# Minibinder design against an Oxalobacteraceae phosphate ABC transporter substrate-binding protein

Target sequence: MKKSITGLIISLSLCVIYNPVWADFVVVVNPKSPTTAISKDQIAQYFLGNTSTFTPIDLAEGSPIRVEFYKTITDKDPSQVRAIWSKLVFTGKAKPPKQFSSSDEVKKQVGSDINAIGYIEKAAVDSTVRVIYPAN

Starting binder sequence: SDLKDELIKRFRKKVKKLKKLLKEAKRSGDEEALRRVRRLKEQMLEQLEFLREMYAVDPNKEFVEKLDELIKELKKIMSD

All structures and binding outcomes here are computed predictions rather than measurements.

## Threonine in place of Leu7, aspartate in place of Glu53

With these mutations in the starting binder, the mutant is classed as strongly affinity-reducing in the prediction. Binder Leu7, in helix 1, originally packs against target Phe90, while Glu53, in helix 2, only grazes target Gln99. The mutant has no reliable docked position. Losing a hydrophobic partner for the phenylalanine ring is a plausible cause, but the two mutations are not separated.

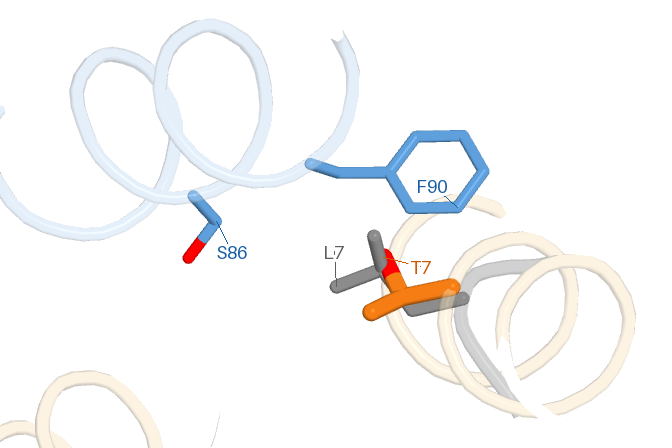
Threonine in place of Leu7 near target Ser86 and Phe90, with the old side chain gray, the new one orange and target residues blue. These views use one predicted model apiece and draw its polar contacts as dashes; only those that persist from model to model count as bonds in the text.

## Aspartate in place of Glu46

Once this mutation is made, the binder is predicted to grip the target more tightly than the starting design does. Glu46, in helix 2, rests against target Pro96, whereas the shorter aspartate makes no lasting contact. Binder Phe50 trades target Trp85 and Pro97 for Lys95, and binder Lys14 loses its hydrogen bond to the target's Phe90 backbone. These contacts do not readily explain the gain. Asp46 is carried forward.

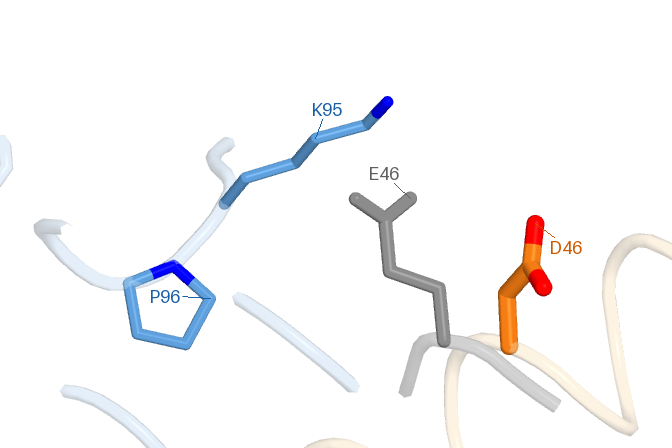
Aspartate in place of Glu46, with target Lys95 and Pro96.

## Tryptophan in place of Tyr55

Predicted binding strength is higher than for the best design so far. Both side chains at this helix 2 position pack against target Arg82 and hydrogen-bond to target Ser86. The larger indole ring may cover the arginine better while still offering a hydrogen-bond donor. Trp55 is kept alongside Asp46.

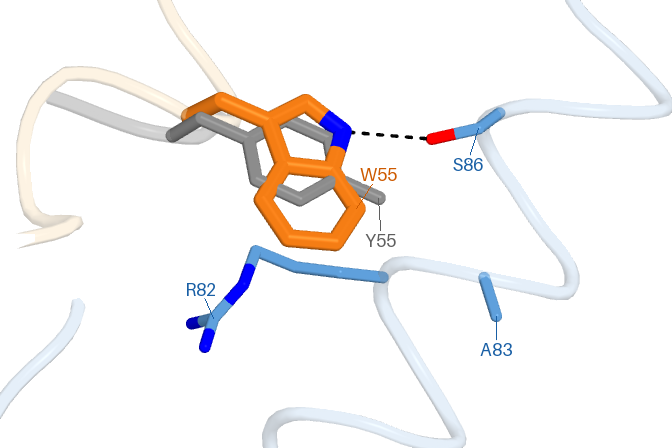
Tryptophan in place of Tyr55, with target Arg82, Ala83 and Ser86.

## Tyrosine in place of Leu7, glutamine in place of Phe11

As a variant of the best design so far, this mutant is a weaker binder in the model. Leu7 and Phe11 both lie against target Phe90. Tyr7 retains that contact and reaches target Val89, but Gln11 disengages and the binder shifts. Binder Leu3 leaves target Ala83 and Lys87. New interactions, including a salt bridge from binder Asp46 to target Lys98, apparently cannot make up for the disturbed hydrophobic packing.

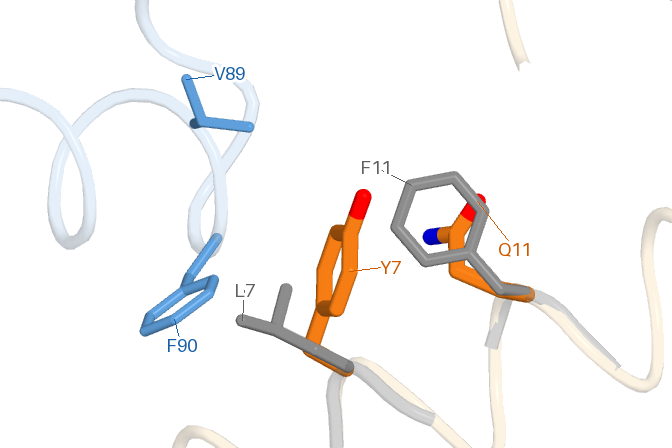
Tyrosine in place of Leu7 and glutamine in place of Phe11 near target Val89 and Phe90, with the old binder overlaid on the new pose.

## Aspartate in place of Phe11, isoleucine in place of Lys14

The prediction classes this mutant as strongly affinity-reducing. Both original helix 1 residues pack against target Phe90, and without them no convincing complex forms. A carboxylate is a poor substitute for an aromatic ring beside a phenylalanine, although the loss of the long lysine side chain could also contribute.

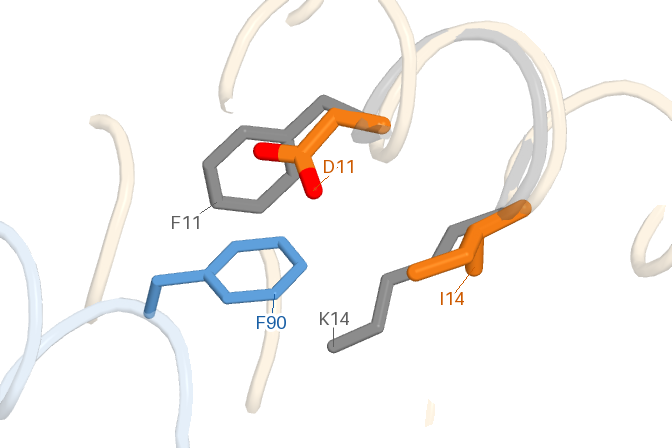
Aspartate in place of Phe11 and isoleucine in place of Lys14 near target Phe90, with the mutant overlaid on the earlier pose.

## Proline in place of Asp58

With this mutation, the binder is expected to hold the target far more loosely than the best design so far. Asp58 sits in the loop after helix 2 and has no persistent target contact. Proline just brushes target Arg82, and binder Phe50 regains target Pro97, neither of which accounts for the drop. Proline's rigid backbone may distort the loop next to the contacting end of helix 2.

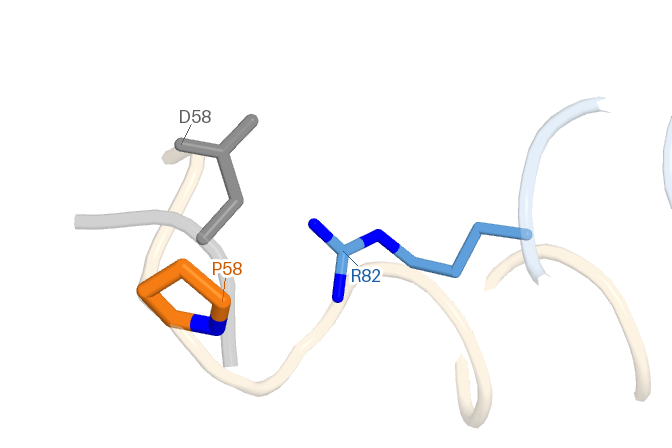
Proline in place of Asp58 near target Arg82, with the old binder overlaid on the new pose.

## Alanine in place of Lys72

Computed binding strength is about level with the best design so far. Neither residue at this helix 3 position engages the target, so the charge appears dispensable for binding. The mutation is not kept.

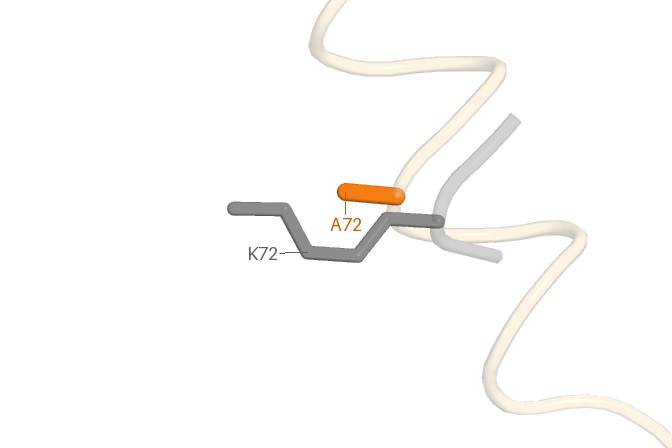
Alanine in place of Lys72, with no target residue close enough to draw.

## Arginine in place of Glu65

This variant is predicted to be about as effective a binder as the best design so far. Position 65, also in helix 3, has no stable target contact before or after, which probably explains why reversing its charge matters so little. Glu65 stays.

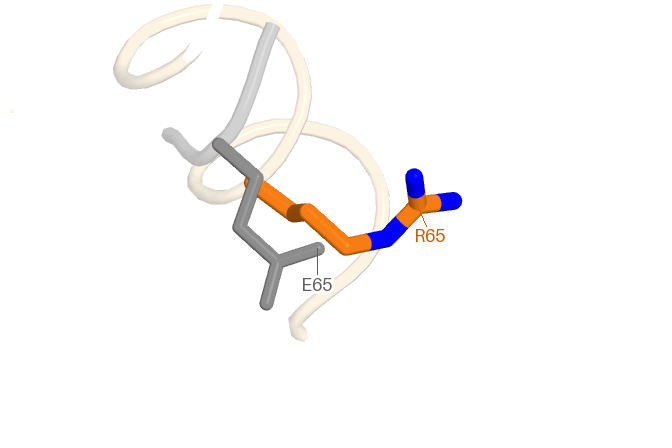
Arginine in place of Glu65, with no target residue near enough to show.

## Asparagine in place of Arg10, tyrosine in place of Phe11

This mutant falls in the predicted affinity-reducing class. Both positions still pack against target Phe90, and binder Phe50 adds target Pro97, so the contacts offer no clear explanation. The tyrosine hydroxyl may sit poorly in a hydrophobic patch, or asparagine may weaken helix 1.

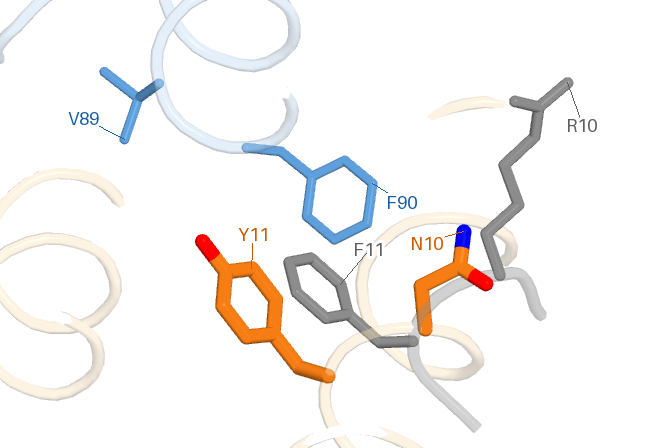
Asparagine in place of Arg10 and tyrosine in place of Phe11, with target Val89 and Phe90.

## Asparagine in place of Leu7

After this mutation, the modelled grip is far looser than that of the best design so far. Leucine's packing against target Phe90 gives way to a complex with no dependable arrangement. Asparagine is similar in size but polar, and less suited to a helix. Because it is the only mutation, it supports the inference that position 7 needs a nonpolar side chain.

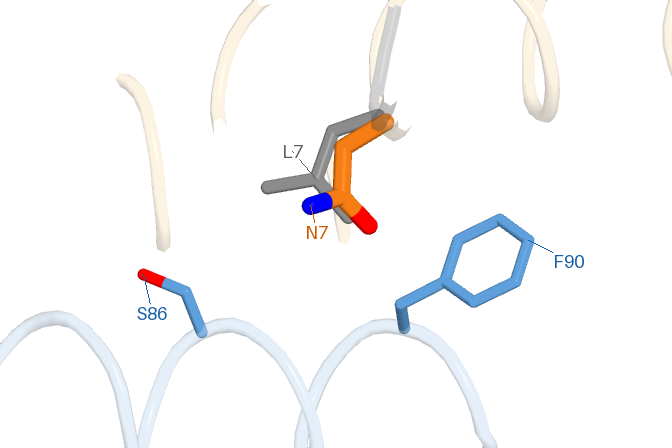
Asparagine in place of Leu7 near target Ser86 and Phe90, with the mutant overlaid on the earlier pose.

## Lysine in place of Leu51

Predicted binding strength is far lower than for the best design so far. Leu51, in helix 2, fits against Ser86 and Val89 on the target helix. With lysine, the model cannot place the binder with confidence, probably because a long, charged side chain is costly to bury in this close-packed spot.

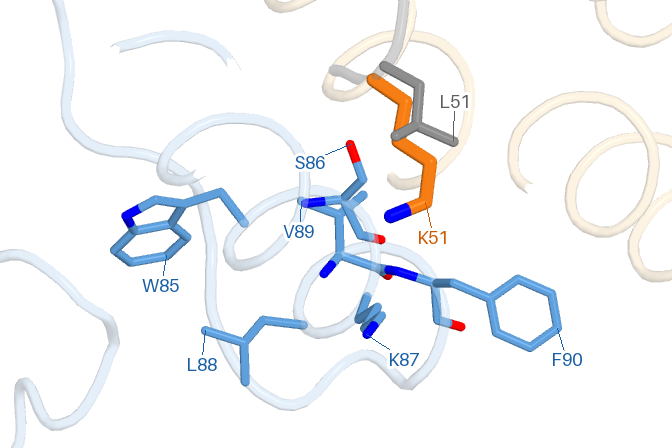
Lysine in place of Leu51 near target Trp85 through Phe90, with the mutant overlaid on the earlier pose.

## Isoleucine in place of Leu51, tyrosine in place of Trp55

Relative to the best design so far, this variant is a much weaker binder in the prediction. Ile51 keeps target Ser86 but loses Val89, while Tyr55 keeps target Arg82 but lacks the hydrogen bond to Ser86. Binder Leu3 and Lys14 also lose target Lys87 and Phe90, respectively, though Phe50 gains target Pro97 and Gln99.

Returning to tyrosine undoes an earlier gain and likely explains part of the loss. Isoleucine's branch near the backbone may also fit poorly, suggesting that shape matters at position 51 as well as hydrophobicity.

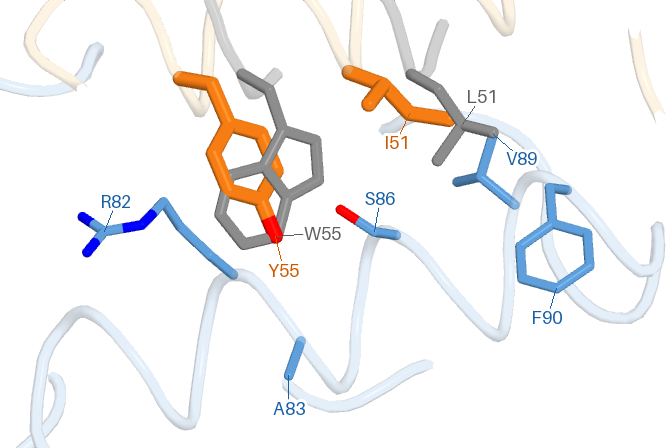
Isoleucine in place of Leu51 and tyrosine in place of Trp55, with target Arg82, Ala83, Ser86, Val89 and Phe90.

## Glutamine in place of Trp55

The computed classification is strongly affinity-reducing. Tryptophan packs against target Arg82 and hydrogen-bonds to Ser86, whereas the glutamine mutant finds no credible binding mode. Glutamine can also donate hydrogen bonds, so the missing aromatic surface is the likelier problem.

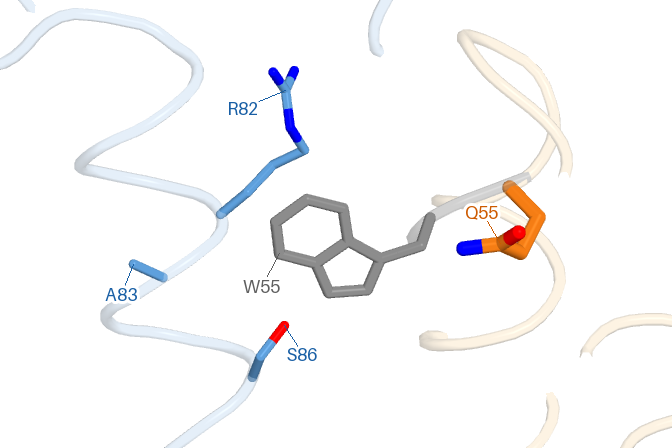
Glutamine in place of Trp55, with target Arg82, Ala83 and Ser86.

## Alanine in place of Glu62

With this mutation, the binder is expected to grip about as tightly as the best design so far. Neither glutamate nor alanine makes a sustained target contact, consistent with helix 3 lying outside the interface. Glu62 is retained.

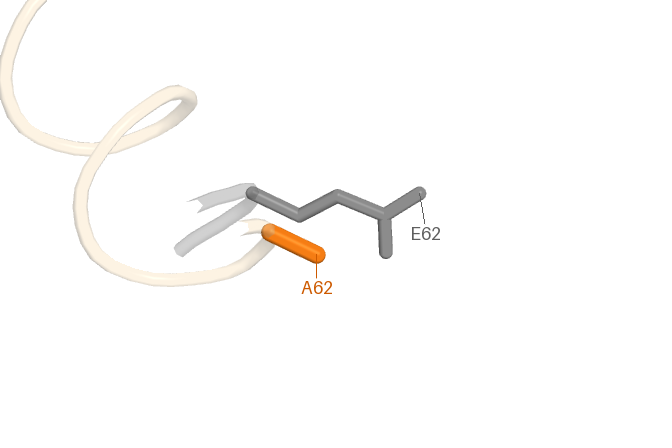
Alanine in place of Glu62, with no target residue close enough to draw.

## Valine in place of Leu3, serine in place of Leu7

Modelled binding strength is lower than for the best design so far. Leu3 packs against target Ala83 and Lys87, but valine meets Ser86 and Phe90 instead. Ser7 still touches target Phe90, binder Lys14 leaves it, and binder Glu6 and Arg10 form new contacts with it. Helix 1 seems to resettle around the two smaller side chains, which probably offer less hydrophobic cover.

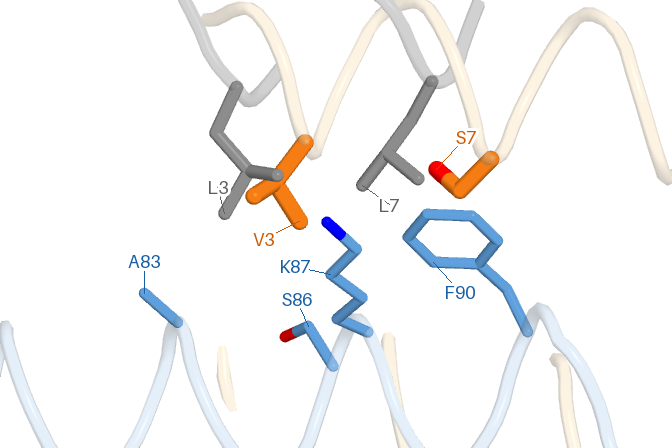
Valine in place of Leu3 and serine in place of Leu7, with target Ala83, Ser86, Lys87 and Phe90.

## Tryptophan in place of Leu3

This variant is predicted to be a far weaker binder than the best design so far. Tryptophan keeps leucine's contacts with target Ala83 and Lys87 and adds Ser86, so lost contacts are not the explanation. The bulky ring may crowd the target helix.

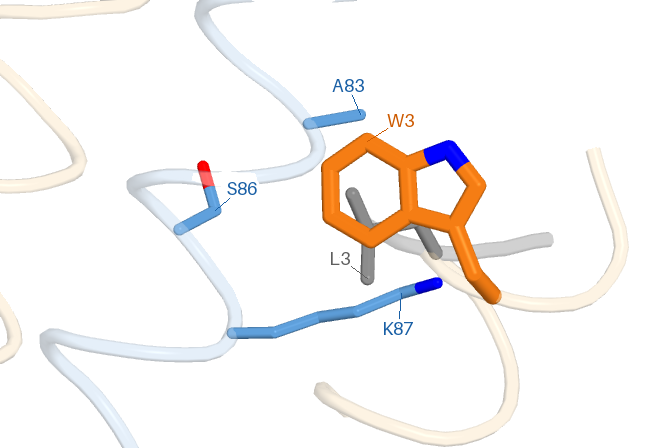
Tryptophan in place of Leu3, with target Ala83, Ser86 and Lys87.

## Glycine in place of Arg10, methionine in place of Phe50

The prediction classes this mutant as affinity-enhancing. Arg10 packs against target Phe90, which glycine scarcely reaches. Met50 keeps phenylalanine's contacts with target Val89, Lys95 and Pro96. Binder Lys14 recovers its hydrogen bond to the target's Phe90 backbone, and binder Asp46 forms a salt bridge with target Lys95.

Flexible methionine or the removal of arginine's bulk may let the helices seat better, but neither can be credited alone. Both mutations are kept.

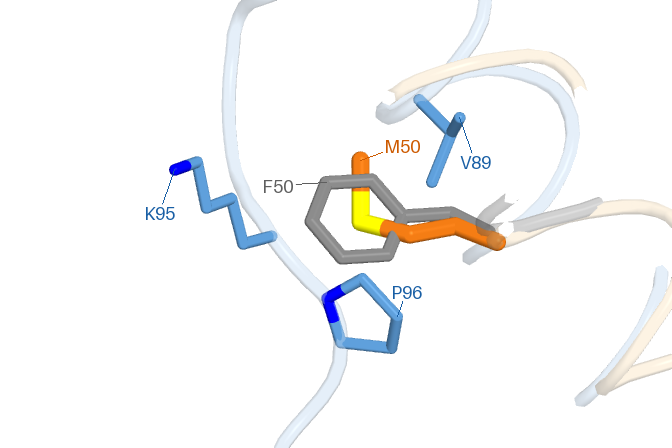
Methionine in place of Phe50, with target Val89, Lys95 and Pro96.

## Final design

The best design overall carries Gly10, Asp46, Met50 and Trp55. Its interface is modelled with confidence, and its predicted binding is far stronger than the starting binder's.

Final binder sequence: SDLKDELIKGFRKKVKKLKKLLKEAKRSGDEEALRRVRRLKEQMLDQLEMLREMWAVDPNKEFVEKLDELIKELKKIMSD

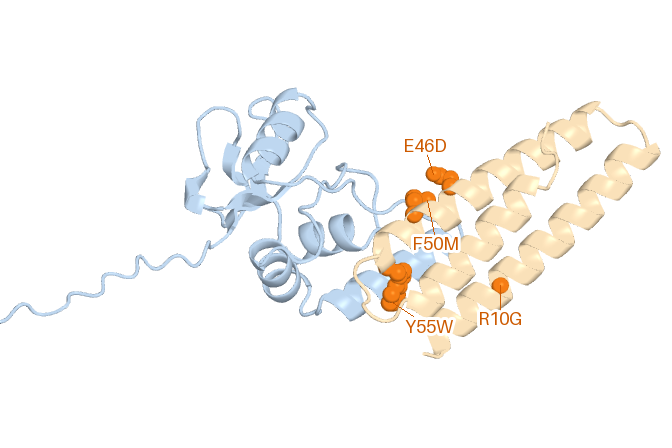
The final complex, with the target pale blue, the binder pale orange and side chains that differ from the start as orange spheres.

## What the target wants from a binder

The predictions favor hydrophobic packing along the target helix from Arg82 to Phe90. On binder helix 1, Leu7 and Phe11 surround target Phe90, Lys14 hydrogen-bonds to its backbone, and the medium-sized Leu3 fits against target Ala83 and Lys87.

On helix 2, they favor leucine at 51 against target Ser86 and Val89, and a large aromatic hydrogen-bond donor at 55 against target Arg82 and Ser86, with tryptophan ahead of tyrosine. Met50, tested only with Gly10, supplies nonpolar packing by the target's Lys95 and Pro96 loop, where Asp46 offers a complementary charge. Binder Gln47, Met54 and Val57 contact target Val89, Trp85 and Glu61, respectively, but their preferences are untested.

The predictions disfavor polar or charged replacements at 7, 11 and 51, tryptophan at 3, loss of the ring at 55 and proline at 58, although the evidence at 11 comes only from paired mutations. The mutations at 62, 65 and 72 in helix 3 make little predicted difference.